Interviewer: The target is a PNPLA domain-containing protein from Clostridia.

Target sequence: MGFFNRKPKRVALVLGGGATRGLAHIGVIKALEENDISFDYVAGTSVGSLVGAFYSAGLTSDEMIKIAKNLKVKDIKSGIIPLVPSKTDGIKNLIINNLGDIDISQLKRHFCAVAVDVHSGNEIDFTSGNLANIVAGSCSVPGVFQPVKYGDYLLHDGGLANNIPSNVPKIVFDCDKVIAVDVNSTRGQGTESDKFFDTLLASMRIMMKSNSLKGYLNGDIVIQPDLKRFKSTKLDYVDEMIMEGYNAAIYQMDSIKNLINGKVIKEKIRKFKVNKHTF

Starting minibinder: MTKEEAEKAIARQNIIIDQGLLAFLQKYAEEIREAGGDDAEIKVRIVNVLINLLKHFIKFAREEIQ

Co-folded model of the target and the binder:
Amino acid sequence: MGFFNRKPKRVALVLGGGATRGLAHIGVIKALEENDISFDYVAGTSVGSLVGAFYSAGLTSDEMIKIAKNLKVKDIKSGIIPLVPSKTDGIKNLIINNLGDIDISQLKRHFCAVAVDVHSGNEIDFTSGNLANIVAGSCSVPGVFQPVKYGDYLLHDGGLANNIPSNVPKIVFDCDKVIAVDVNSTRGQGTESDKFFDTLLASMRIMMKSNSLKGYLNGDIVIQPDLKRFKSTKLDYVDEMIMEGYNAAIYQMDSIKNLINGKVIKEKIRKFKVNKHTF
Amino acid sequence: MTKEEAEKAIARQNIIIDQGLLAFLQKYAEEIREAGGDDAEIKVRIVNVLINLLKHFIKFAREEIQ
């Protein structure tokens, strides 16, 4: 039994959606780096797929912080026409300018980006394909961005179907364990506003919260930065959001180290099945 | 509770939430059409994206439970 129980452990990092609150993901990654923890398997939804793509390309947290601090709303949204959703060119250019126009399969880490195909209503878990288009599609919030056409798919934000995709790396990468980051855990929902955009955003928050619950059931550890005081639509407070991500990861660091280094590898006499894992 | 039992409970909860939101958005789209205005058609199109996704999610969730 010892031989069959000493398989390589596959532990995934899963980064949830949360608009500008996704800056906290960089802080989580910084805490992991300082503790000599890296991941070969990554999945992300929406802004989590954007940060996940940079991480999977091999960028450090410090490099991501520099990118985030130079980022302006105009770099993300290509137009300012009221009630006309922006093209995703800003998101695509951010990826291409920093990572190149590459395929997901060319990333240094195994990466999956989660989007929704509007034609079928299905979640699509991309492990290959054009990185810039797929991540832009994963970030394409209805009413804010136009959907992204990608082959036969018409992609919208994956948070509408699976905002914390903790189940995904267990399926597409045969991962044993998942460390997930929820940057959207404490929002109220519903709308108090007469404005169309406020109603739309509130509706999408309800859908994203509903679609986050299975992320907690499939996440072996869920890191929950305290982001209640930050609006999800603003690029203010970059340093503060990053710090909350960092602190949340540090708070759980002992549990994270135990998950990676101990418990999964040391399951002994009760295992009867061979798992197909590679590190 | 097993992982499968928890996943079915999440699916049932999601159906209830999505049904409530669907009814709200359908009424909201009707209100936008009735109020009219220069941007009513584009607002209705955007709301219909969410309506259609919710219909798909509810359909798939019901099939998964049965």

Designer: All structures and binding effects here are computed predictions, not laboratory measurements.

Interviewer: What happens in the first round, with binder Glu7 to Gln and Leu21 to Thr?

Designer: Glu7 grazes target Leu217 and Asn218, while Leu21 rests against target Ser203, Ile206 and Met207. The pair underperforms badly in silico, with no reliable bound arrangement. Small, polar threonine may cover that largely greasy patch poorly, though either substitution could be responsible.

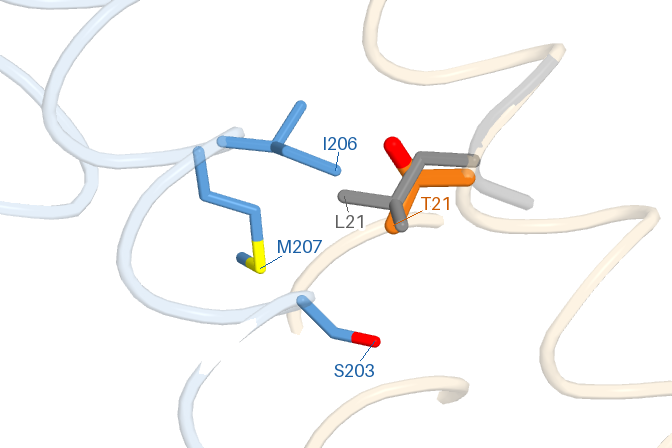
Leu21 to Thr near target Ser203, Ile206 and Met207, with the old side chain gray, the new one orange and target residues blue. Throughout, dashed lines are the polar contacts of just the one model drawn; the text counts only contacts that most of the models share.

Interviewer: What about Lys43 to Glu on the starting design?

Designer: Lys43 lies against target Leu83 and Phe196. The predicted loss is large, and the binder's placement becomes uncertain. A carboxylate may suit these nonpolar neighbours less than lysine's long hydrocarbon stem does.

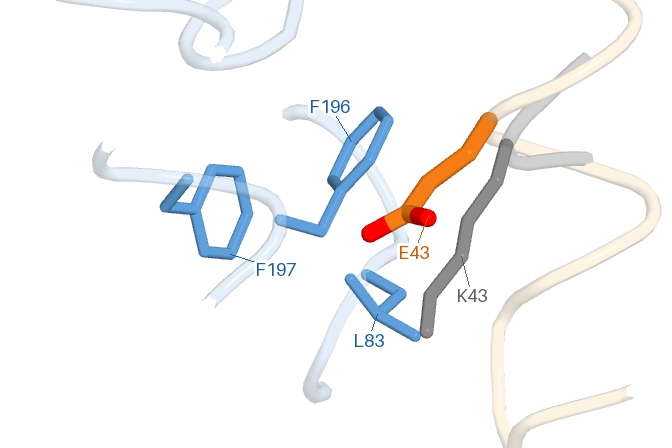
Lys43 to Glu, overlaid on the earlier pose, with target Leu83, Phe196 and Phe197.

Interviewer: And Lys43 to Gln, beside those same target residues?

Designer: It is a far better predicted binder and becomes the template for further substitutions. Gln43 keeps touching target Phe196, while binder Leu53 and Phe60 gain contacts with target Val118 and Gly121, respectively. The neutral amide may let the helix settle differently in this design.

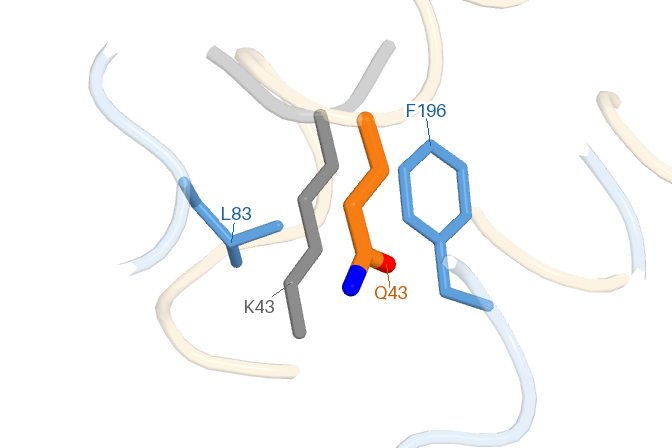
Lys43 to Gln beside target Leu83 and Phe196.

Interviewer: How do Lys3 to Leu and Ile17 to Leu fare?

Designer: Lys3 hydrogen-bonds to target Asn218 and sits near the like charge of target Lys170; Ile17 brushes target Ile206. The variant ranks far lower and has no dependable pose. Leucine removes the charge but cannot make that hydrogen bond, and the altered branching at 17 may also matter.

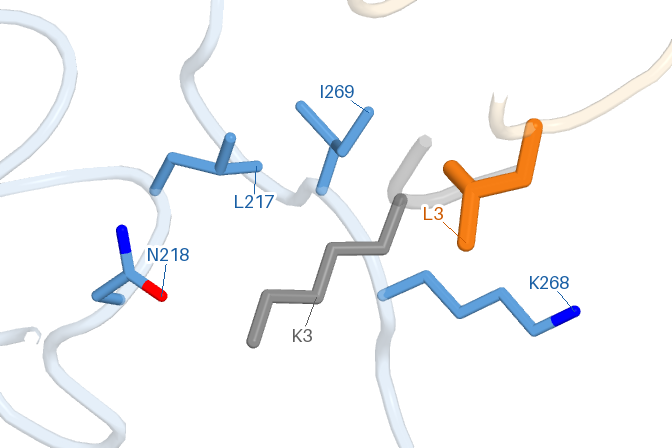
Lys3 to Leu, overlaid on the earlier pose, near target Leu217 and Asn218.

Interviewer: What comes of Ile17 to Glu with Gln43 to Phe?

Designer: Ile17 lightly touches target Ile206, and Gln43 leans on target Phe196. This is a much poorer predicted binder, without a trustworthy placement. A charge near nonpolar surface or crowding by the ring could explain it.

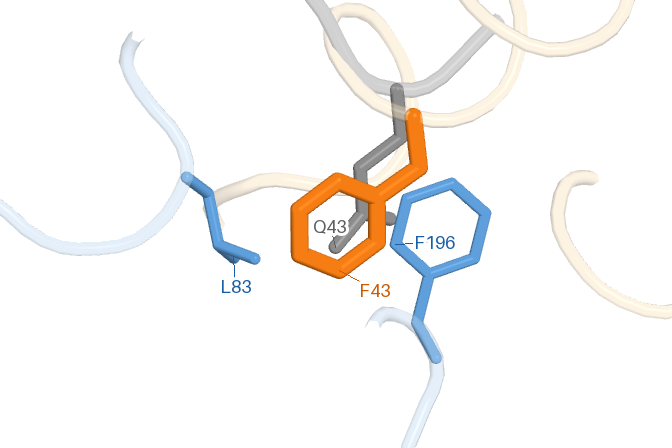
Gln43 to Phe with target Leu83 and Phe196.

Interviewer: And Asn14 to Gln with Phe60 to Arg?

Designer: Asn14 hydrogen-bonds to target Ser210, including its backbone, and Phe60 covers target Gly121 and Asn122. The pair outperforms the template in silico and replaces it. Yet Gln14 only skims Ser210, and Arg60 only skims target Gly121, Asn122 and Glu123. Arginine may suit that polar edge, but the contacts do not explain the gain.

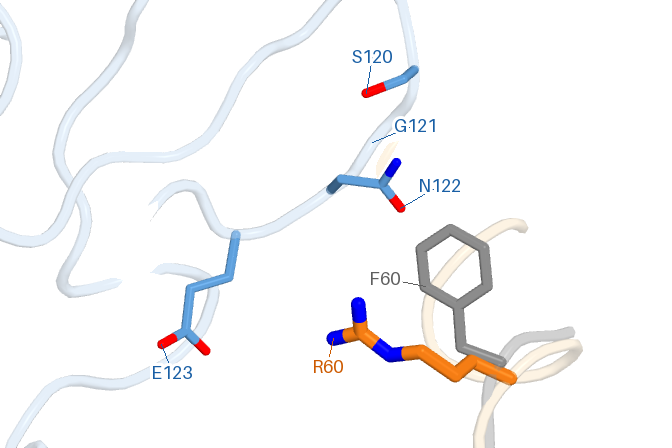
Phe60 to Arg beside target Ser120, Gly121, Asn122 and Glu123.

Interviewer: What does the round with Ile46 to Leu and Phe57 to Val show?

Designer: Ile46 nestles among target Gly143, Phe196 and Leu200; Phe57 meets target Leu160, Ala161 and Met207. A large predicted loss follows. Leu46 keeps the same partners, but Val57 scarcely reaches target Leu160 and Asn211. Binder Ile17 also loses target Ser210, and binder Leu53 loses target Val118. Valine may leave a gap without offering a hydrogen bond, though its effect is not isolated.

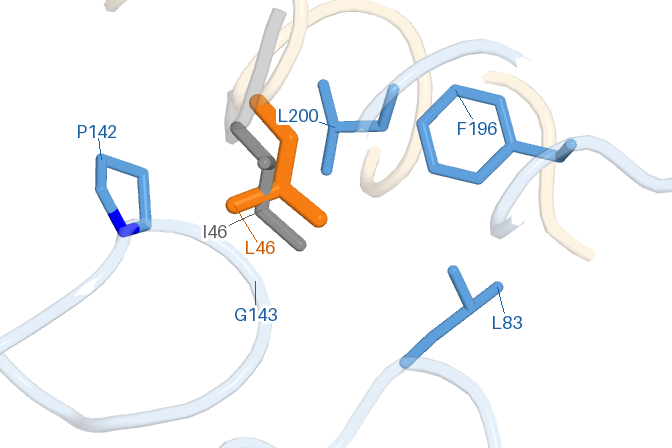
Ile46 to Leu among target Gly143, Phe196 and Leu200.

Interviewer: How about Gln14 to Asp and Ile46 to Met?

Designer: Gln14 grazes target Ser210, and Ile46 sits against target Gly143, Phe196 and Leu200. Together the substitutions rank far lower. Asp14 hydrogen-bonds to Ser210 and Met46 additionally reaches target Leu83 and Pro85, while binder Leu53 loses target Val118. Added contacts need not mean better fit. Isoleucine's branched shape may matter at 46, but neither replacement comes alone.

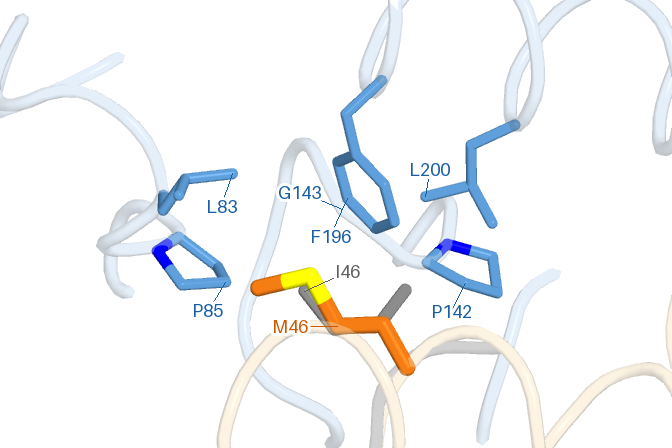
Ile46 to Met with target Leu83, Pro85, Gly143, Phe196 and Leu200.

Interviewer: What about Gln43 to Lys with Phe57 to Gln?

Designer: In this template Gln43 touches target Leu83 and Phe196, and Phe57 touches target Leu160, Ala161 and Met207. The variant ranks about level, so the template stays. Lys43 keeps both neighbours, while Gln57 hydrogen-bonds to the target's Leu160 backbone and Asn211. Binder Gln14 and Arg60 gain bonds to the target backbone, and binder Gln13 meets target Leu213. Polar contacts may compensate for the missing ring.

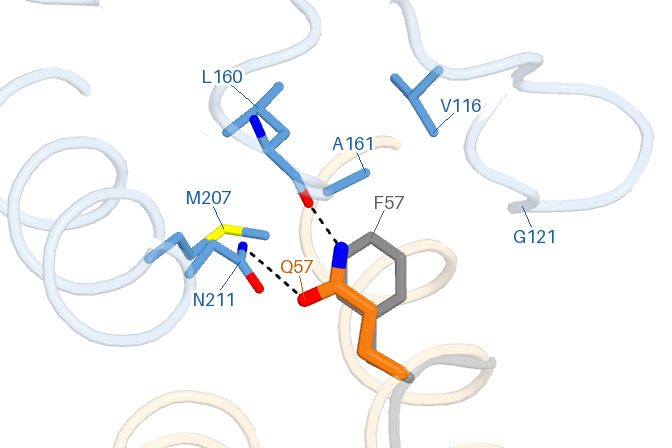
Phe57 to Gln near target Leu160, Ala161, Met207 and Asn211.

Interviewer: And Ala6 to Lys?

Designer: Ala6 sits against target Leu217. The substitution gives a poorer predicted binder. Lys6 still touches that leucine, so I infer that a small nonpolar group suits the spot better than a long, charged one.

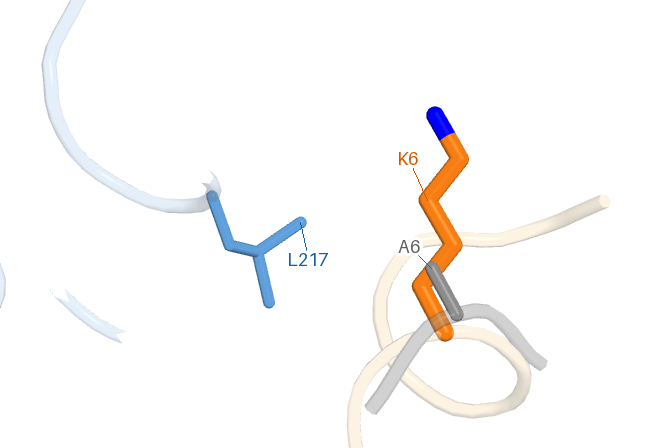
Ala6 to Lys beside target Leu217.

Interviewer: What happens with Lys3 to Tyr and Phe57 to Asn?

Designer: Lys3 hydrogen-bonds to target Asn218; Phe57 rests on target Leu160, Ala161 and Met207. The result is a predicted gain, and both substitutions enter the template. Tyr3 keeps the Asn218 bond and lies against target Leu217, which binder Ala6 no longer touches. Asn57 bonds to the Leu160 backbone. Binder Gln14 and Arg60 bond to the backbones of target Ser210 and Gly121, respectively, and binder Gln13 meets target Leu213. Tyrosine's combination of ring and hydroxyl may help, but the credit belongs to the pair.

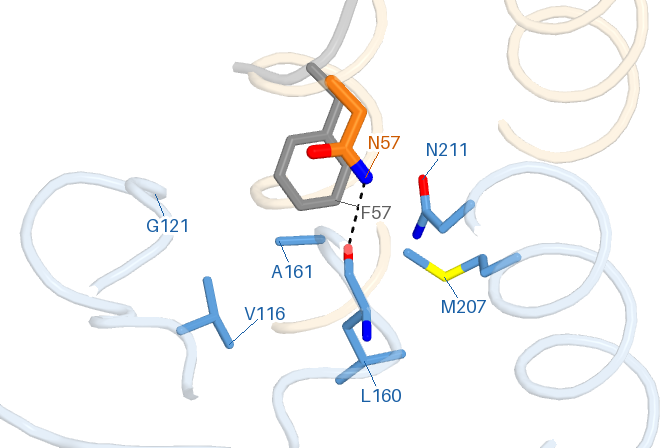
Phe57 to Asn near target Leu160, Ala161, Met207 and Asn211.

Interviewer: What does Asn52 to His do?

Designer: Asn52 has no lasting contact with the target. Predicted binding is essentially unchanged, and the template stands. His52 touches target Val118 and hydrogen-bonds to its backbone, but binder His56 loses its packing against target Ser120. These changes may cancel.

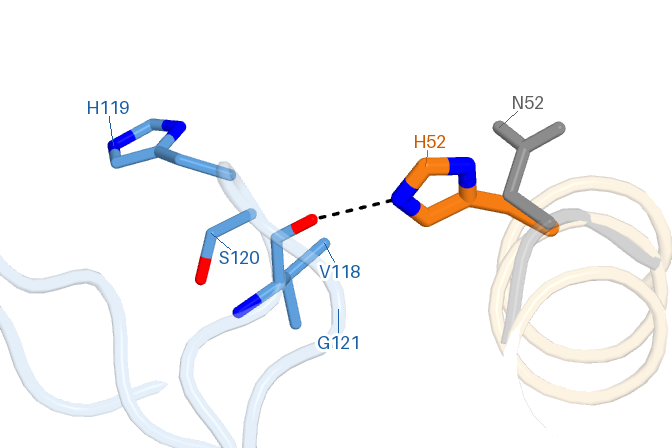
Asn52 to His beside target Val118, His119, Ser120 and Gly121.

Interviewer: And Arg62 to Glu?

Designer: Arg62 makes no consistent target contact. The variant performs about equally in silico and is not kept. Glu62 also stays clear of the target, which probably explains why reversing the charge is tolerated.

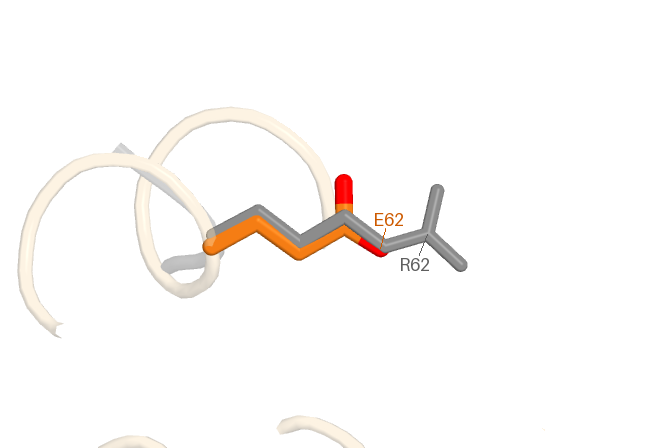
Arg62 to Glu, with no target residue near enough to draw.

Interviewer: How do Leu21 to Val and Asn57 to His compare with the template?

Designer: Leu21 spans target Ser203, Ile206 and Met207, and Asn57 bonds to the target's Leu160 backbone. The pair underperforms heavily in silico. His57 preserves that bond and binder Arg60 gains one to target Asn122, but Val21 reaches only Ile206. As with threonine, a shorter side chain at 21 is a plausible cause, though neither round isolates it.

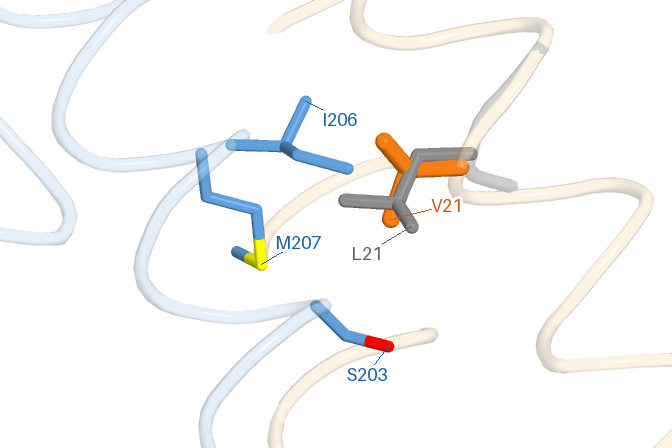
Leu21 to Val with target Ser203, Ile206 and Met207.

Interviewer: What about Glu41 to Lys with Gln43 to Lys?

Designer: Glu41 has no regular target partner, while Gln43 touches target Leu83 and Phe196. The ranking hardly moves, so the template is retained. Lys41 stays off the interface, and Lys43 keeps only Phe196. Lysine thus returns to 43 twice without evident cost, each time with another substitution, so glutamine's early advantage may depend on the surrounding sequence.

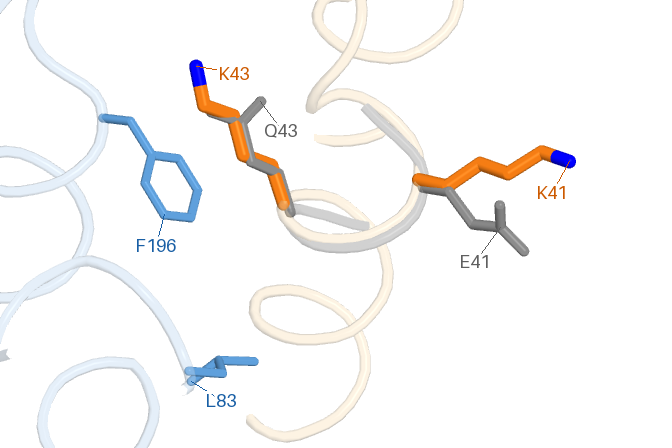
Gln43 to Lys and Glu41 to Lys, with target Leu83 and Phe196.

Interviewer: Which design is best overall?

Designer: The one carrying Lys3 to Tyr, Asn14 to Gln, Lys43 to Gln, Phe57 to Asn and Phe60 to Arg. It is a far better predicted binder than the start, with a confidently modelled interface.

Final sequence: MTYEEAEKAIARQQIIIDQGLLAFLQKYAEEIREAGGDDAEIQVRIVNVLINLLKHNIKRAREEIQ

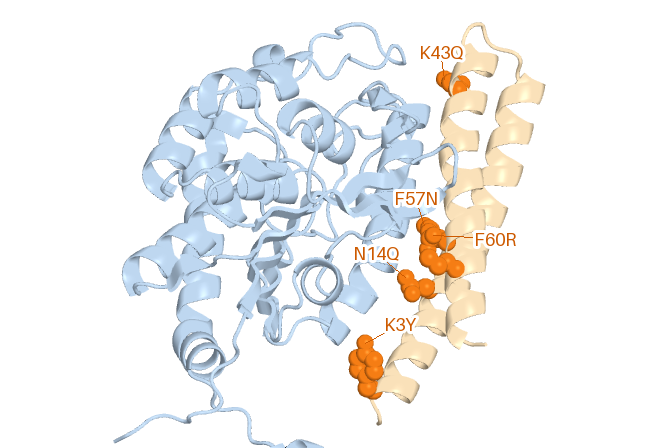
The whole final complex, with the target pale blue, the binder pale orange and side chains that differ from the start as orange spheres.

Interviewer: What does this target want from a binder?

Designer: The predictions favor a nonpolar core: binder Leu21 against target Ile206 and Met207, binder Ile46 against target Phe196 and Leu200, and binder Leu50, never varied, among target Leu160, Leu200, Met204 and Met207. Binder position 43, beside target Phe196, suits glutamine, with lysine tolerated in later designs.

Around that core, they favor hydrogen-bonding side chains: tyrosine at binder position 3 by target Leu217 and Asn218, and glutamine at 14, asparagine at 57 and arginine at 60 reaching the target backbone. They disfavor glutamate at 43 and lysine at 6. Less certainly, because the evidence comes from paired substitutions, they also disfavor shortening binder Leu21, replacing binder Ile17 or Ile46, and placing valine at 57.